Reading a nanobody's interface with a STAS domain

The starting design is a nanobody (VHH) modelled against a mostly helical face of its target, a STAS domain-containing protein from Bacillaceae. All structures and binding effects here are computed rather than measured.

Target sequence: MKKYDINIVNDKNTIEIEVRGSFEEEDVQNFVRDYQSAVSAVNVEDFTLEVDCTNMDILRQEMIPQLENSFKMYKESGFNIVQFNTKSNAILKLQLHRLARNVGMKNAKIVEV

Starting design: QVQLVESGGGLVQAGGSLRLSCAASGFTFDDYTPAWFRRAPGKEREFVAGIDTADGETFYTDSVKGRFTISRDHAKNTVSLQMNSLRPEDTAVYYCAALTDGNFGVLDLDRAYWGQGTRVTVSA

Predicted starting complex, target first:
């Protein structure tokens, strides 16, 4: 089963990301390739990156280095907004808030859905 | 010697208010993320409210939004939880916590400091 989906939704000016499991090294390489392909296909300054975090639990320390790398990539891409969708999980929202700030992502929004 | 001491718990009727206070000694909340957790009888400890000290943004679990307010007093090195419109389901032992940053500045709940707790009972 594919561990992620990246979809360009032009009607919403949005790239949607869903992650479904733990990434191994090959998954990371495939994700970065597919992500860069999607970003290259749009004018990111007009787009929202929407990241589905609704299946995430509280972040454990071993998960954070890989997640930080993804956040840096999201920040560097130059989206209008980077939106993280969560369930009602205030600790996760605070952890994501801290990580976004730590990488300098000033256009981050954490939205409960 | 690091210590967190909660106060302000008690018995209150539904619809009433209580204010919890937590005093820190041996460290300052300036270097941590102040938070309140609670544990209802027979349940696991759950997050109630927290303040991100870097930008002052507050975070609440959904069931308390609009009723509870977390605040801090820099001069007294305390954090407080104002609890309004209390409900029987708010009955719990309330714990003050000082959450620490882990790798990359992300909160690590395994390295938090905890108080001993103060009991809040809300009668119907």
């Amino acid at each position: 089963m594919k561990k992620y989906d990246i979809n360009i939704v032009n009607d919403k000016n949005t790239i949607e990301i869903e992650v479904r499991g733990s990434f191994e090294e090959e998954d990371v390489q495939n994700f970065v390739r597919d992500y860069q392909s999607a970003v290259s296909a749009v004018n990111v300054e007009d787009f929202t990156l929407e990241v589905d975090c609704t299946n995430m639990d509280i972040l454990r320390q071993e998960m954070i280095p890989q997640l930080e790398n993804s956040f840096k990539m999201y920040k560097e891409s130059g989206f209008n907004i980077v939106q993280f969708n969560t369930k009602s999980n205030a600790i996760l929202k605070l952890q994501l808030h801290r990580l976004a700030r730590n990488v300098g992502m000033k256009n981050a929004k954490i939205v409960e859905v | 010697q690091v210590q967190l001491v909660e106060s302000g718990g008690g018995l209150v009727q539904a619809g009433g208010s209580l204010r919890l206070s937590c005093a820190a000694s041996g460290f300052t909340f300036d270097d941590y993320t102040p938070a309140w957790f609670r544990r209802a009888p027979g349940k696991e400890r759950e997050f109630v409210a927290g303040i991100d000290t870097a930008d002052g943004e507050t975070f609440y679990t959904d069931s308390v939004k609009g009723r509870f307010t977390i605040s801090r007093d820099h001069a007294k090195n305390t954090v407080s939880l104002q609890m309004n419109s209390l409900r029987p389901e708010d009955t719990a032992v309330y714990y003050c916590a000082a959450l620490t940053d882990g790798n990359f500045g992300v909160l690590d709940l395994d390295r938090a400091y905890w108080g001993q707790g103060t009991r809040v009972t809300v009668s119907a």

Residues are numbered sequentially along each chain, not by an antibody scheme. Of the binder's three loops, CDR1 and CDR2 meet the target helix carrying Leu94, His97, Arg98 and Arg101, while CDR3 stretches from that helix to target Gln61, Ile64 and Glu68. The framework also takes part, with binder Phe47 resting against target Ala90 and Ile91. Each design is compared with the baseline, meaning the best design so far.

Q: Is F59W an upgrade?

A: No, it is predicted to be more of a sidegrade. Binder Phe59 in CDR2 lies against target Lys93, Leu94 and His97, and tryptophan covers the same residues, so the larger ring seems to add little. A salt bridge appears elsewhere, between binder Asp110 and target Arg60, without an overall gain. The baseline keeps Phe59.

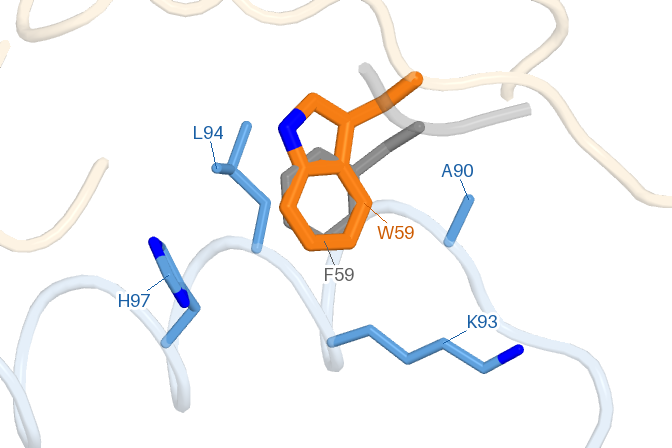
F59W, with the old side chain in gray, the new one in orange, and target Ala90, Lys93, Leu94 and His97 in blue. The close-ups each come from a single predicted structure, whose polar contacts are dashed; the description keeps to bonds found in a majority of the models.

Q: I'm worried L109I might wreck binding. Should I be?

A: No, it seems to leave predicted binding alone. Binder Leu109 in CDR3 touches target Ile58 and Ile91, whereas isoleucine, branched nearer the backbone, reaches only Ile58. Packing also lapses between binder Asp52 and target Arg98, and between binder Phe104 and target Glu68. The contacts do not explain why these losses cost so little. Leu109 stays.

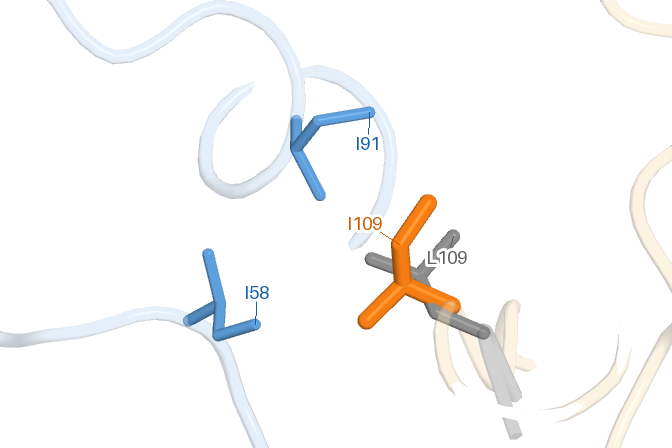
L109I beside target Ile58 and Ile91.

Q: What's the binding verdict on E57V?

A: Indifferent: no real change is predicted. Binder Glu57 in CDR2 only grazes target His97. Valine removes the charge and settles against that histidine, but this small nonpolar contact apparently offers no net benefit. The baseline keeps Glu57.

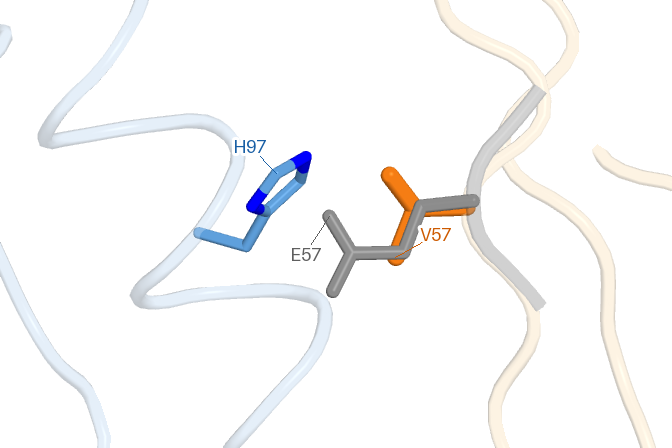
E57V next to target His97.

Q: Is V106L a gain-of-affinity edit?

A: No, it reduces predicted affinity. Binder Val106 in CDR3 nestles among target Ile64, Gln95 and Leu99, and makes a backbone hydrogen bond to target Gln61. The leucine design cannot be placed reliably on the target, so its contacts are unknown. Leucine is also nonpolar but longer, which suggests that room here is limited. Val106 stays.

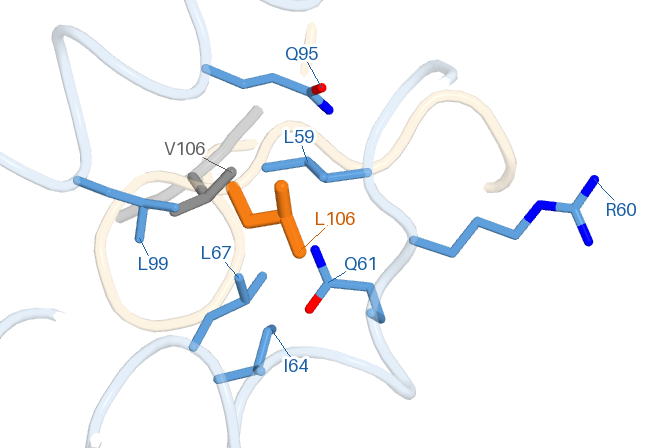
V106L among target residues including Gln61, Ile64, Gln95 and Leu99.

Q: Can I order D52W without worrying about losing binding?

A: No, binding is expected to drop. Binder Asp52 in CDR2 forms salt bridges with target Arg98 and Arg101, hydrogen-bonds to His97 and lies against Leu94. Tryptophan yields no trustworthy model of the complex. It removes the negative charge and adds a bulky ring, and either could be responsible. The edit is dropped.

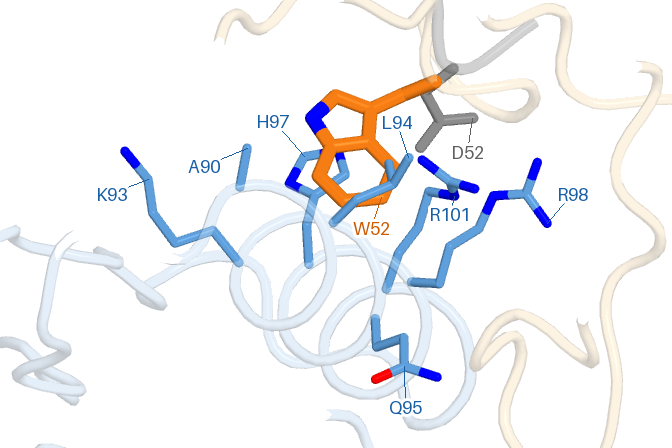
D52W laid onto the baseline's pose, near target Leu94, His97, Arg98 and Arg101.

Q: Judge the V106S design: does binding to the target drop?

A: No, predicted binding holds steady. Serine gives up valine's packing against target Ile64, Gln95 and Leu99 but hydrogen-bonds to Gln61, and binder Ala54 comes into contact with target Arg101. Taken with the leucine result, this suggests that the site tolerates a smaller, polar side chain more readily than a longer one. The baseline retains Val106.

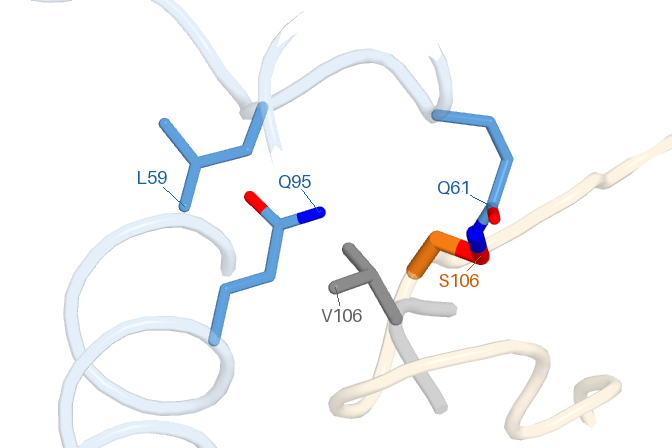
V106S with the old binder laid onto the new pose, beside target Leu59, Gln61 and Gln95.

Q: Is T33E an upgrade?

A: No, it is modelled as a sidegrade. Binder Thr33 in CDR1 hydrogen-bonds to target Arg98, while glutamate lies along that arginine and forms a salt bridge with it. The arginine already pairs with binder Asp52 and Asp101, so another acid may barely repay the cost of shedding its water. The edit is not kept.

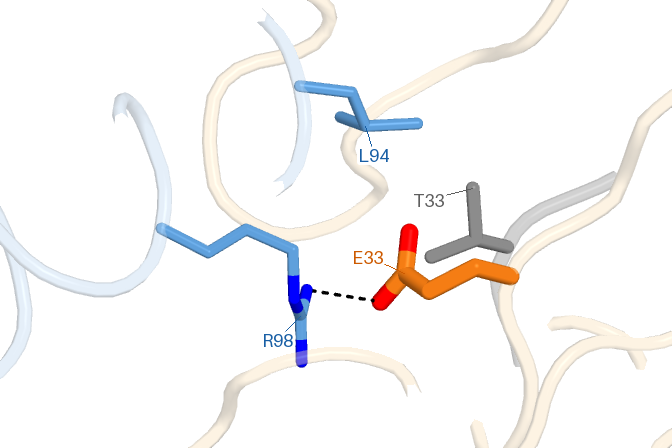
T33E with target Leu94 and Arg98.

Q: Should I worry that D52H might wreck binding?

A: Yes, binding is predicted to worsen. Histidine can form hydrogen bonds, but it is larger than aspartate and lacks the negative charge that suits target Arg98 and Arg101. No dependable bound arrangement emerges, so blaming lost salt bridges is an inference. Asp52 stays in the binder.

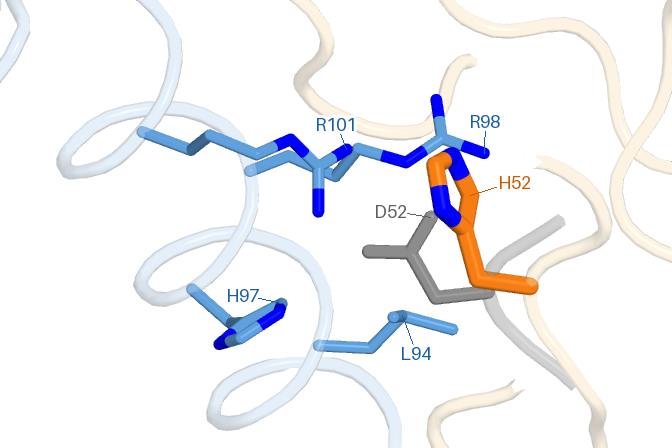
D52H laid onto the baseline's pose, with target Leu94, His97, Arg98 and Arg101.

Q: What's the binding verdict on F104Q?

A: Indifferent: computed binding hardly moves. Binder Phe104 in CDR3 rests on target Ile64, Pro65 and Glu68, with a backbone hydrogen bond to Asn102. Glutamine loses the Pro65 contact, keeps the others, reaches target Leu99 and hydrogen-bonds to Glu68. An aromatic ring therefore seems optional on this partly polar surface. The baseline is unchanged.

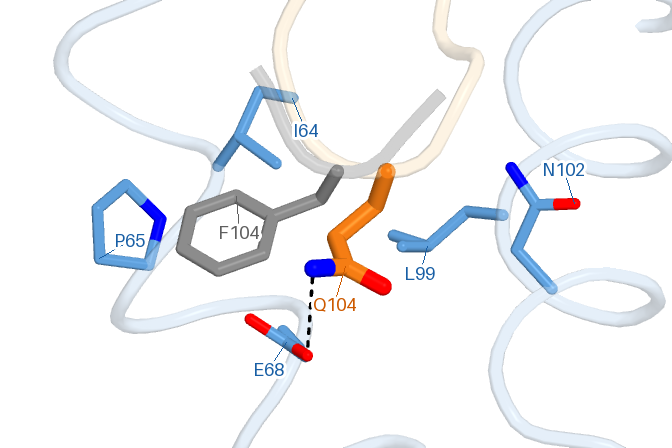
F104Q with target Ile64, Pro65, Glu68, Leu99 and Asn102.

Q: Is L99I a gain-of-affinity edit?

A: No, predicted affinity is about the same. The binder's own Leu99, in CDR3, just brushes target Ile91, and isoleucine makes no consistent contact with the target. There is probably little to lose at so marginal a contact. The baseline keeps leucine.

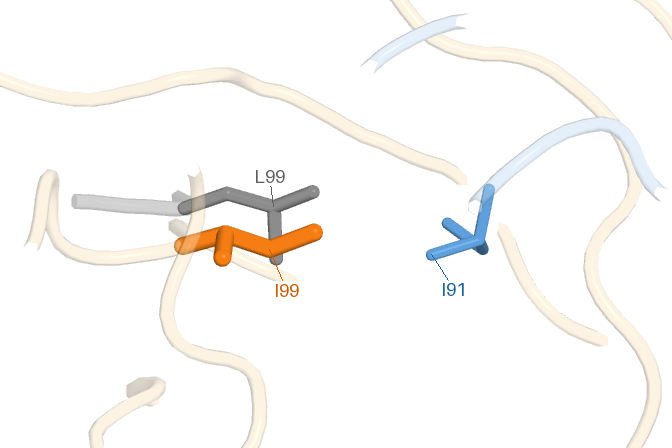
The binder edit L99I near target Ile91.

Q: Can I order L107V without worrying about losing binding?

A: Yes, binding is expected to improve. Binder Leu107 in CDR3 leans on target Leu94 and makes a backbone hydrogen bond to Gln95. Valine keeps that bond, shifts its packing to Gln95 and adds a backbone hydrogen bond to target Gln61. Binder Asn103 also gains a hydrogen bond to the Gln61 backbone. The shorter side chain may let the loop sit closer. L107V joins the baseline.

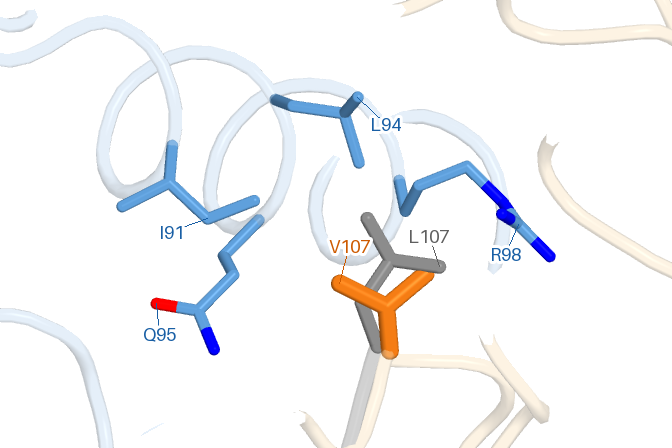
L107V beside target Ile91, Leu94, Gln95 and Arg98.

Q: Judge the F104K design: does binding drop?

A: No, it is predicted to hold level with the new baseline. Lysine forms a salt bridge with target Glu68 and preserves phenylalanine's contacts with Ile64 and Asn102, but leaves Pro65. Binder Asp52 also loses its hydrogen bond to target His97. The gains and losses may simply cancel, and the edit is not kept.

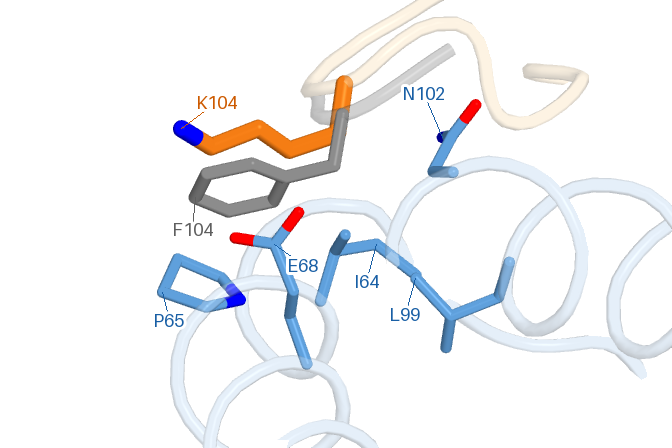
F104K with target Ile64, Pro65, Glu68, Leu99 and Asn102.

Q: Is D52N an upgrade?

A: No, it is a large predicted downgrade. In the baseline, binder Asp52 hydrogen-bonds to target His97 and pairs with Arg98 and Arg101. Asparagine has almost the same shape but no charge, and the design has no convincing placement on the target. Since tryptophan and histidine also fare worse, the missing negative charge is a likelier common cause than bulk. Asp52 stays.

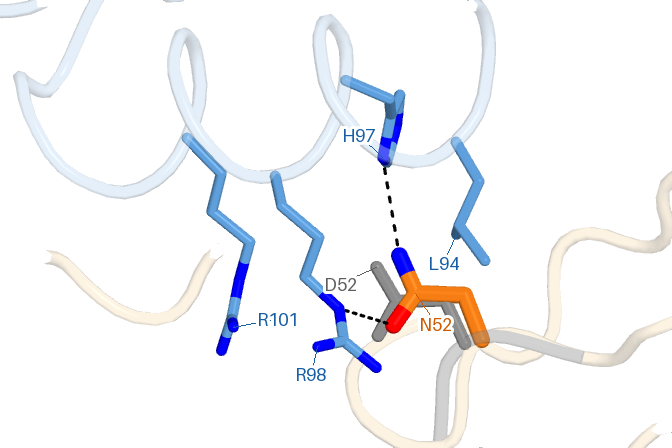
D52N among target Leu94, His97, Arg98 and Arg101.

Q: I'm worried T33V might wreck binding. Should I be?

A: No, it is predicted to enhance it. Valine replaces threonine's hydroxyl with a methyl group, trading the hydrogen bond to target Arg98 for packing against Leu94 and Arg98. Binder Val107 now touches Arg98 too, although hydrogen bonds lapse from binder Asp52 to target His97 and from the binder's Phe104 backbone to target Asn102. Because glutamate engages only the arginine and brings no gain, nonpolar contact extending to Leu94 may be what helps. T33V joins L107V in the baseline.

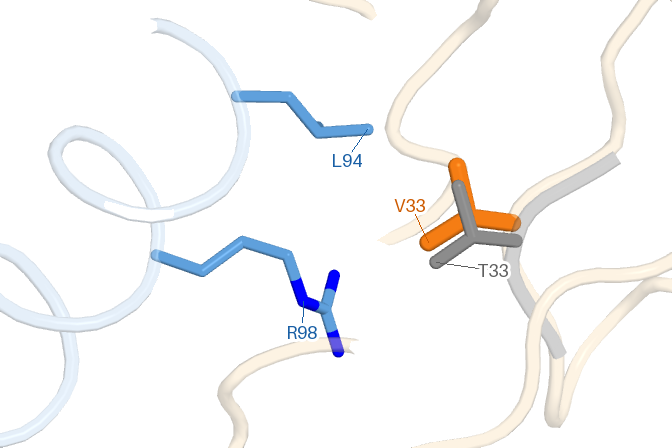
T33V with target Leu94 and Arg98.

Q: What's the binding verdict on N103T?

A: Indifferent: no real change is expected. Binder Asn103 in CDR3 touches target Ile64 and makes a backbone hydrogen bond to Gln61. Threonine preserves both and adds a side-chain hydrogen bond to Gln61, which may do little more than replace a bond to water. The baseline keeps Asn103.

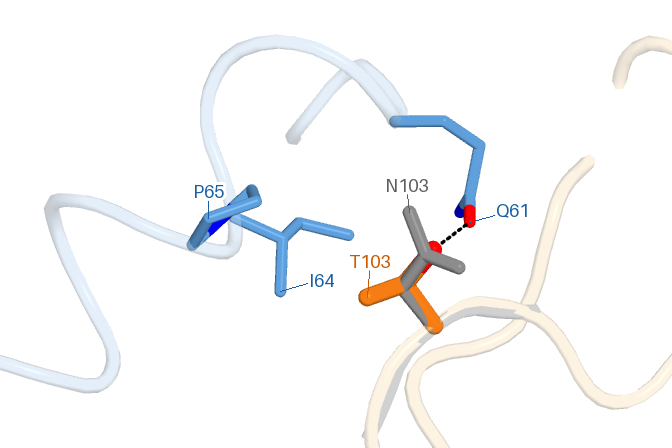
N103T near target Gln61, Ile64 and Pro65.

Q: Is F104S a gain-of-affinity edit?

A: Yes, predicted affinity improves. Serine gives up the ring's packing against target Ile64, Pro65 and Glu68 and hydrogen-bonds to Glu68 instead, while binder Val106 gains contact with target Leu59. Glutamine and lysine also engage Glu68 without a benefit, so serine's small size may matter, perhaps by letting CDR3 settle. Those designs use earlier baselines, however, so the comparison is imperfect. F104S is carried forward.

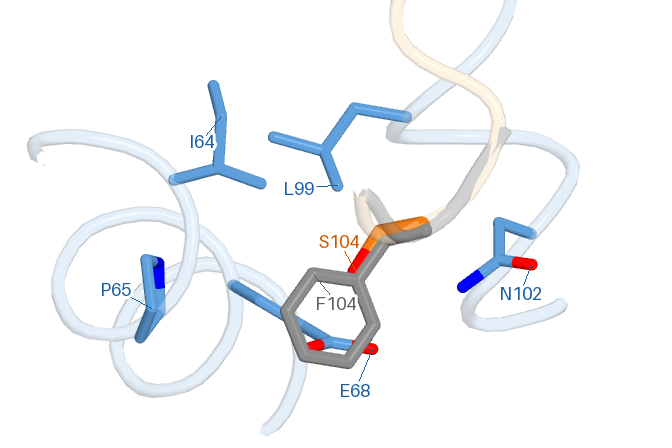
F104S with target Ile64, Pro65, Glu68, Leu99 and Asn102.

The best design overall is T33V/F104S/L107V. It is predicted to bind far better than the starting design, and its interface is modelled with moderate confidence.

Final design: QVQLVESGGGLVQAGGSLRLSCAASGFTFDDYVPAWFRRAPGKEREFVAGIDTADGETFYTDSVKGRFTISRDHAKNTVSLQMNSLRPEDTAVYYCAALTDGNSGVVDLDRAYWGQGTRVTVSA

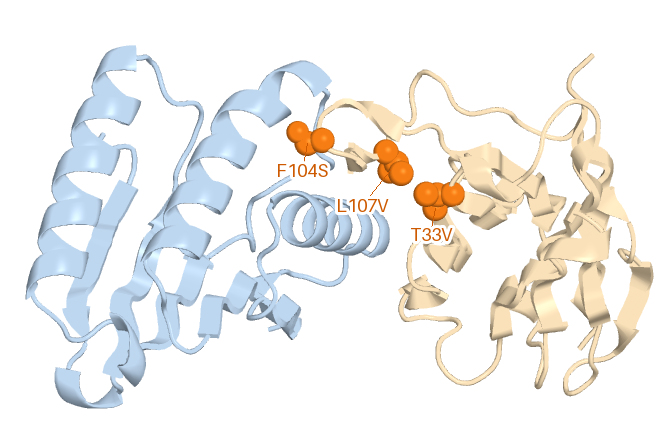
The whole final complex, with the target in pale blue, the binder in pale orange and the T33V/F104S/L107V side chains as orange spheres.

Against this target, the predictions most clearly favor negative charge facing its Arg98 and Arg101. Binder Asp52 pairs with both, supported by binder Asp55 and Asp101, which are not varied here. Beside these charges they favor nonpolar cover for the same helix: a compact valine at binder position 33 and an aromatic ring at 59, where phenylalanine and tryptophan do about equally well. Framework Phe37 and Phe47 also cover target Ile91 in the model, though their contribution is untested.

In the binder's CDR3, the predictions favor small side chains, with serine at 104 facing target Glu68 and valines at 106 and 107, where the backbone bonds to target Gln61 and Gln95. Serine is also tolerated at 106, and an added hydrogen bond or salt bridge does not by itself promise a gain. The edits they advise against are lengthening binder Val106 to leucine and, above all, removing the charge of binder Asp52.